Student: What surface does this minibinder cover?

Tutor: A patch of helix, strands and loops on a probable dihydroneopterin aldolase from Cyanobacteriota, mixing nonpolar side chains with polar and charged ones. Nothing here is measured: every structure and effect on binding is a model's prediction.

Student: The target sequence is: MDTLNVKGIRAYGYTGYFDAEQFLGQWFEVDLTIWIDLAKAGQSDDLNDTLNYADAVAIVQKLIRESKFKMIEKLAEAIADAILGTGKTQQVKVALTKCQAPIPDFDGDVTLEILRSR

The starting binder, our first parent, is: MSELIEKLIKANEKARKEGDKEFMKIIKKFAIIYLEDGLDEALNWFSSEKEKKRLEKLKKIINQ

Structure prediction before any mutation:
Amino acid sequence: MDTLNVKGIRAYGYTGYFDAEQFLGQWFEVDLTIWIDLAKAGQSDDLNDTLNYADAVAIVQKLIRESKFKMIEKLAEAIADAILGTGKTQQVKVALTKCQAPIPDFDGDVTLEILRSR
Amino acid sequence: MSELIEKLIKANEKARKEGDKEFMKIIKKFAIIYLEDGLDEALNWFSSEKEKKRLEKLKKIINQ
Repeated sequence: MDTLNVKGIRAYGYTGYFDAEQFLGQWFEVDLTIWIDLAKAGQSDDLNDTLNYADAVAIVQKLIRESKFKMIEKLAEAIADAILGTGKTQQVKVALTKCQAPIPDFDGDVTLEILRSR
Repeated sequence: MSELIEKLIKANEKARKEGDKEFMKIIKKFAIIYLEDGLDEALNWFSSEKEKKRLEKLKKIINQ
């Protein structure tokens, strides 16, 4: 099955386990893999025959900006649910990166990756 | 909300505008320790931190 990949979705959000994280915020980055039959839009030349990737970007950015969860797992679930809720796909993979994780002596990122189906 | 946490929020927003990711990281680590463990513990962590230039910036904010 074909995939639509939407990579590098960035927004500033306030999801975090510590109160300081919820007060200060941080950058999040999301990559989506969306399983969808692209042949229809490729033949019809009609945006209604695919998932509009601009809508997917807007959905993800809005969730990052507005959510105040403690766990990034909860944010990732909310993102997956919203993408599946468009009705345009039955399977999505969400890779959510928490930039600047507050871990001692650690300059890397923490990426959570989930696969959800309906 | 404490006067210090409000200063840290403002400093973080300024660092964000300037693209100073390392200062944002230092502010966040300090703020977590401060709110979870208190000012003394945050200052103890502060004195062990290796980033001298950004520590001086944060020190000025704390002492205002």

What happens with binder changes L8H, I9Y, K21R and I32K?

Tutor: L8 grazes target L24, and I9 rests on target F23 and L24. K21 sits near target R10, while I32 covers target F18, A20 and P102. The variant is predicted to bind far worse. It has no reliable pose, so contacts cannot explain why.

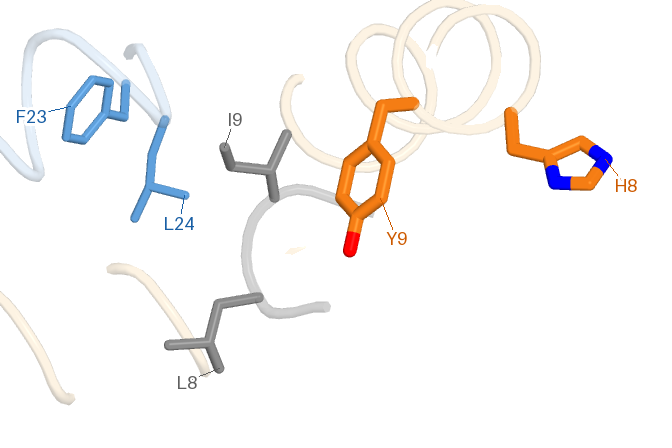
I9Y and L8H overlaid on the parent's pose, with old side chains gray, new ones orange, and target F23 and L24 blue. Throughout, dashed lines are the polar contacts of just the one model drawn; some don't hold up in repeat predictions, and the text doesn't count them.

Student: What about R16V, I27V, K29R and A31F?

Tutor: R16 lies against target Y12; the others only brush target A20, L24 or I103. The calculation strongly disfavors this set and cannot place it confidently. Phenylalanine might crowd the interface, but no change is isolated.

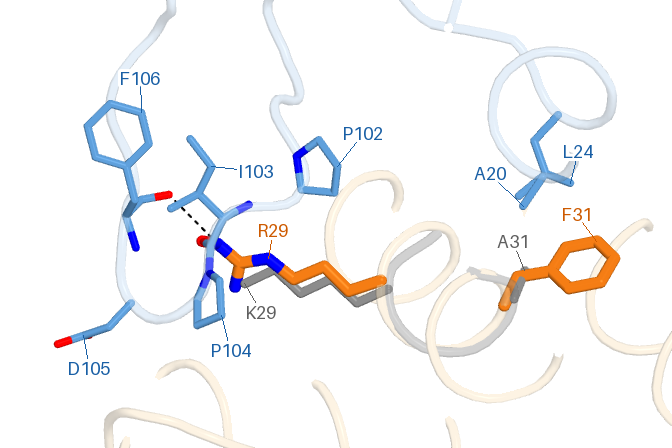
K29R and A31F with target A20, L24 and I103.

Student: And K7R with K21E?

Tutor: K7 has no lasting contact. K21 puts positive charge near target R10, and its backbone hydrogen-bonds to target Q100. This variant is predicted to bind better and becomes the parent. Binder E21 keeps that bond and forms a salt bridge with R10, probably replacing repulsion with attraction. R7 stays unengaged.

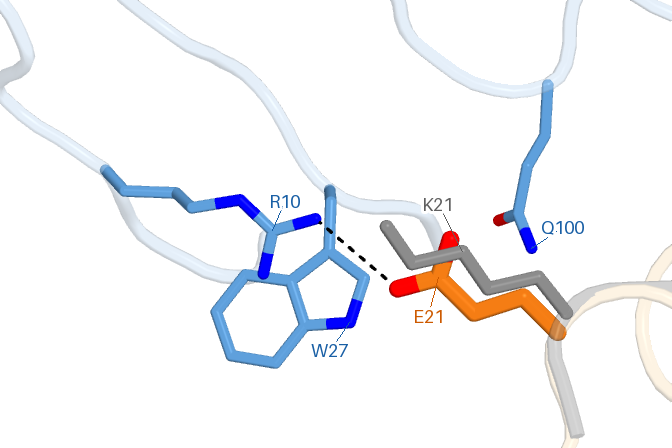
K21E with target R10, W27 and Q100.

Student: How do M24G and E36F fare?

Tutor: M24 touches target Y12, and E36 target F18. The pair is heavily disfavored, with no dependable pose. Glycine removes a side chain and may loosen the second helix.

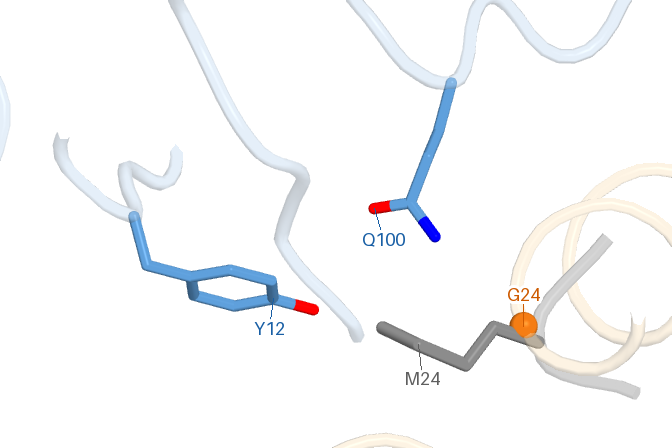
M24G beside target Y12 and Q100.

Student: What of M1Q, L8I, R16M and M24R?

Tutor: M1 meets target F23, L8 grazes target L24, and R16 and M24 share target Y12. Predicted binding is worse. M16 reaches target W27 and R24 pairs with target D109, but the pose shifts, separating binder I9 from target F23 and binder N12 from target L24. The gains apparently don't repay the losses.

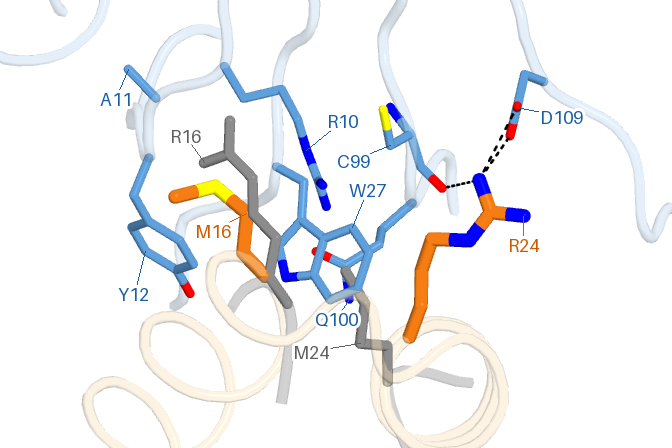
M24R and R16M near target Y12, W27 and D109, with the parent overlaid on the new pose.

Student: And E21Q with E36F?

Tutor: Binder E21 pairs with target R10, and E36 touches target F18. This is predicted to bind much worse, and its placement is uncertain. Losing the salt bridge plausibly hurts, though E36F could too.

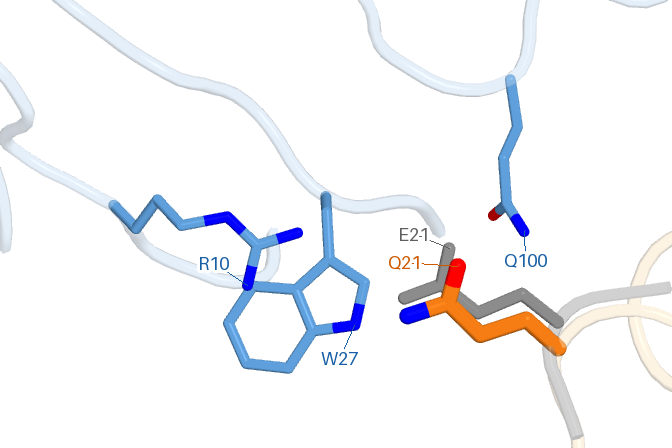
E21Q with target R10, W27 and Q100.

Student: What do E6Q, K28L and E51D do?

Tutor: Only K28 has steady contacts, touching target L24 and hydrogen-bonding to target Q26 and the Q100 backbone. The calculation favors the variant, so all three changes carry forward. L28 nestles among target A20, E21, L24, Q26 and P102, while binder K29 gains contacts with target P102 and I103. Nonpolar packing seems worth more here than lysine's hydrogen bonds.

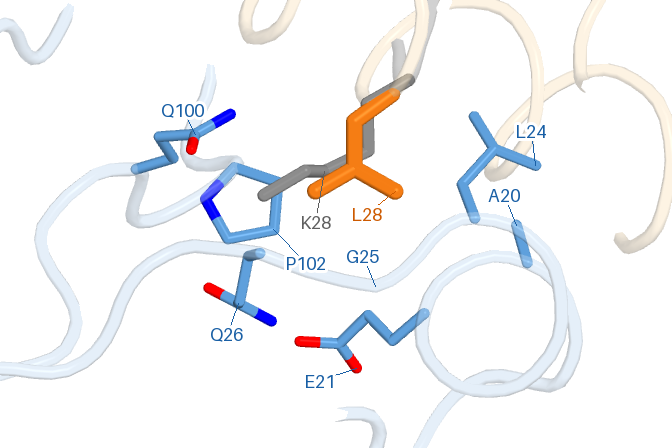
K28L among target A20, E21, L24, Q26 and P102.

Student: How about I9L, R16P, K25S and I32K?

Tutor: I9 skims target F23 and L24, R16 meets target Y12, K25 meets target Q100, and I32 covers target F18, A20, E21 and P102. The set is strongly disfavored. No trustworthy pose emerges; proline may disrupt the first helix, and lysine may suit I32's largely nonpolar site poorly.

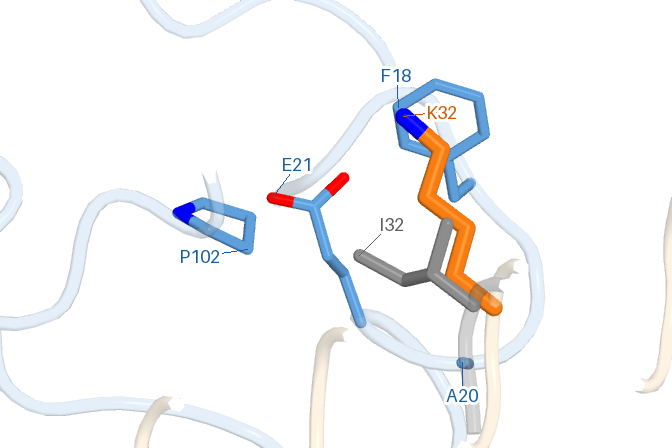
I32K overlaid on the parent's pose, near target F18, A20 and P102.

Student: And I9V, R16K and L28T?

Tutor: I9 and R16 sit as before, and L28 fills the space between target L24 and P102. The variant is predicted to bind far worse. V9 and K16 still make contacts, but T28 retains only target L24. Threonine is probably too small and polar for that space.

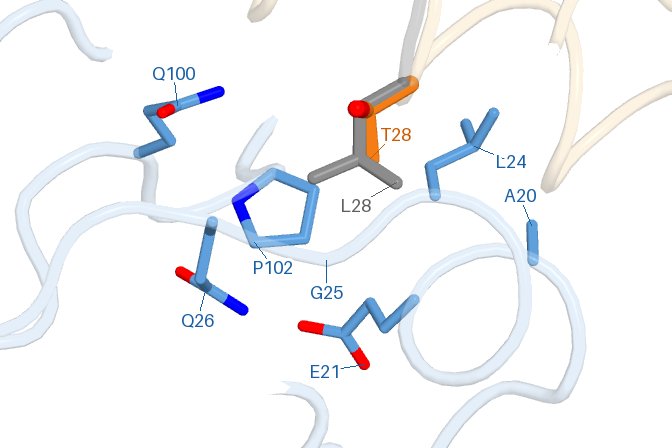
L28T among target A20, L24, Q26 and P102.

Student: What comes of R16I, M24Q, K29L and L35V?

Tutor: R16 and M24 touch target Y12, K29 contacts target P102 and the I103 backbone, and L35 meets target A20 and F23. Predicted binding is better, making this the parent. I16 keeps Y12, Q24 hydrogen-bonds to target W27 and Q100, and L29 lies on target P102 and P104, though V35 hardly reaches F23. Matching an amide to polar groups and leucine to proline rings may both help.

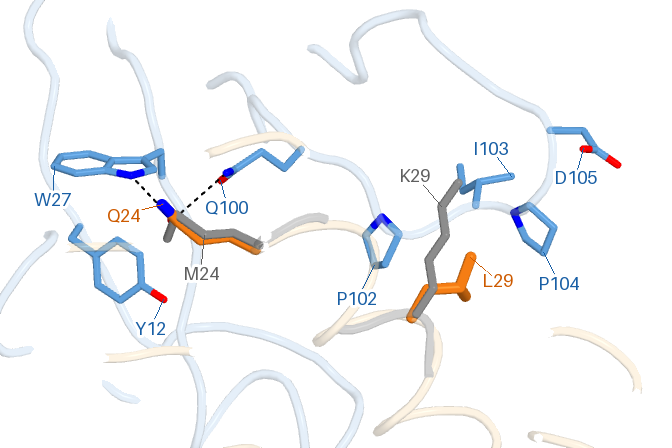
K29L and M24Q with target W27, Q100, P102 and P104.

Student: What about K25L with L28S?

Tutor: K25 touches target Q100 and hydrogen-bonds to the target F106 backbone; L28 spans target A20, E21, L24, Q26 and P102. The calculation disfavors this by a wide margin. L25 finds P102, but S28 only brushes L24 and P102, again suggesting that position 28 needs nonpolar bulk.

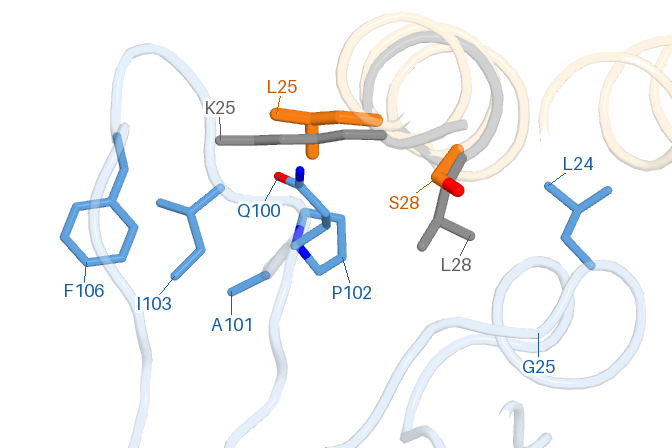
L28S and K25L with target L24, Q100, P102 and F106.

Student: And I5T with K10A?

Tutor: I5 leans on target F23, and K10 has no steady partner. Predicted binding is about the same, so the parent stays. T5 still touches F23 and A10 remains unengaged, which may explain the tolerance.

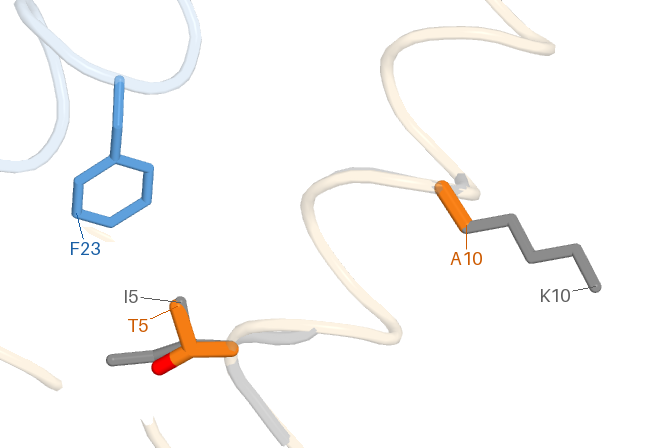
I5T and K10A with target F23.

Student: How do L8W and Q24S fare?

Tutor: L8 grazes target L24, while Q24 bonds to target W27 and Q100. Together the changes are predicted to bind much worse. W8 reaches target F23, but S24 loses both hydrogen bonds, probably being too short, and binder L28 leaves target P102.

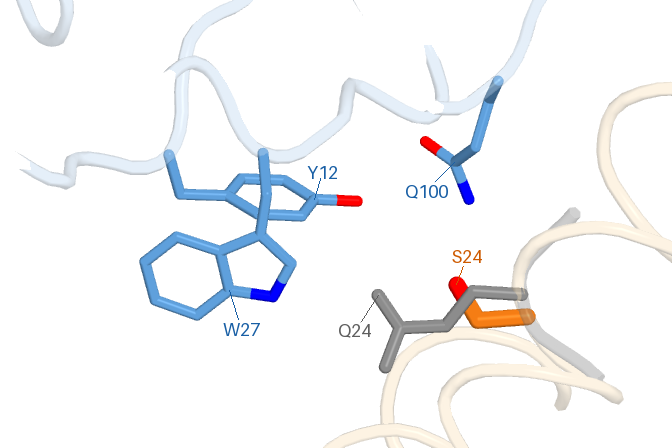
Q24S with target Y12, W27 and Q100.

Student: What of I5L, I16V, K25N and I32K?

Tutor: In order, the old residues contact target F23; Y12; Q100 and F106; and F18, E21 and P102. The variant is heavily disfavored. L5 and V16 keep their partners and N25 bonds to Q100, but K32 holds only F18. Every variant containing I32K does badly in the calculation, which casts suspicion on it without isolating it.

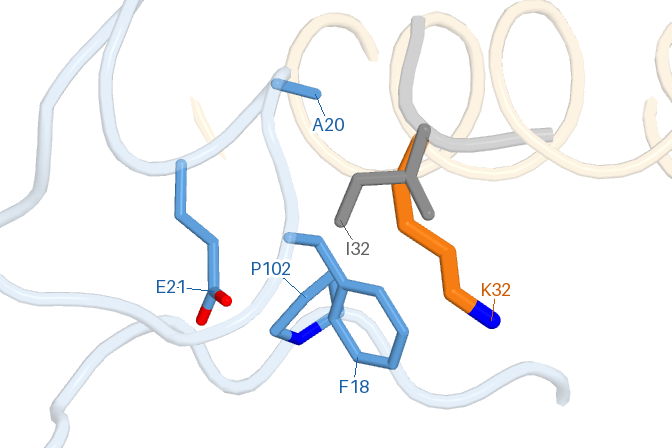
I32K with target F18, A20, E21 and P102.

Student: And N12S with I32W?

Tutor: N12 hydrogen-bonds to target Y12 and the L24 backbone; I32 contacts target F18, E21 and P102. Predicted binding is far worse. S12 touches L24 but makes neither bond. W32 keeps F18 and P102, yet binder L28 loses target L24. Either serine's short reach or tryptophan's bulk could be responsible.

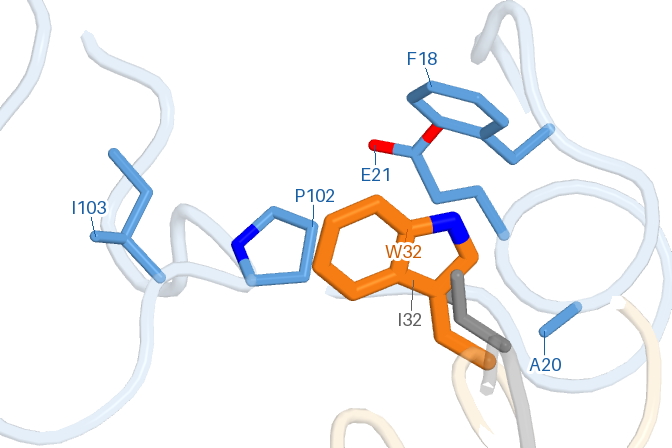
I32W with target F18, E21 and P102.

Student: What happens with V35Y and E36W?

Tutor: V35 skims target F23, and E36 rests on target F18 near the similarly charged target D19. The calculation strongly disfavors the pair. Y35 hydrogen-bonds to D19 and W36 keeps F18, so the contacts don't explain it.

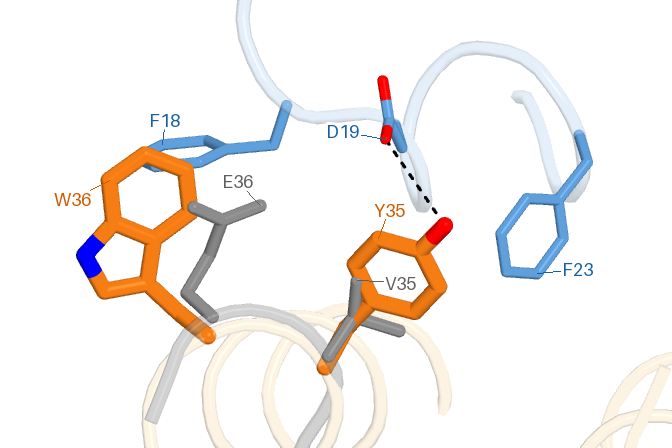
E36W and V35Y with target F18, D19 and F23.

Student: Which design comes out best overall?

Tutor: The one carrying E6Q, K7R, R16I, K21E, M24Q, K28L, K29L, L35V and E51D. It has a confidently modelled interface and is predicted to bind far better than the start.

Its sequence is: MSELIQRLIKANEKAIKEGDEEFQKIILLFAIIYVEDGLDEALNWFSSEKDKKRLEKLKKIINQ

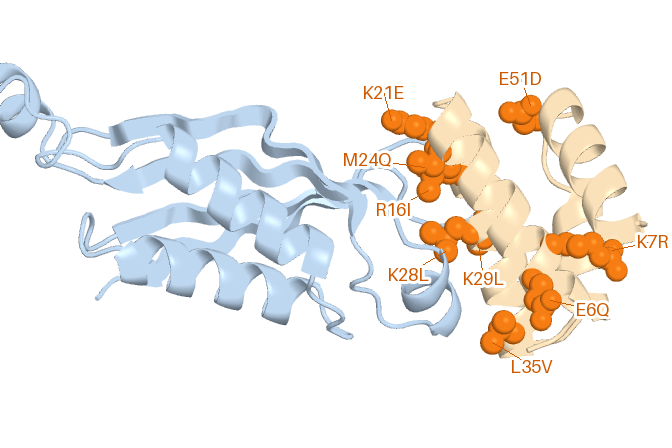
The final complex, with the target pale blue, the binder pale orange and side chains that differ from the start as orange spheres.

Student: So what does this target want from a binder?

Tutor: The predictions favor medium-sized nonpolar side chains along the second helix: L28 between target L24 and P102, L29 on target P102 and P104, and I32 against target F18. Beside them, they favor an acid at binder position 21 facing target R10, and glutamine at 24 reaching target W27 and Q100. On the first helix, I5 and I9 cover target F23, N12 hydrogen-bonds to target Y12 and the L24 backbone, and I16 rests on Y12.

They disfavor variants with small polar residues at binder position 28, lysine or tryptophan at 32, very short side chains at 12 or 24, or aromatics at 36. Because the changes come in groups, each of these preferences remains an inference.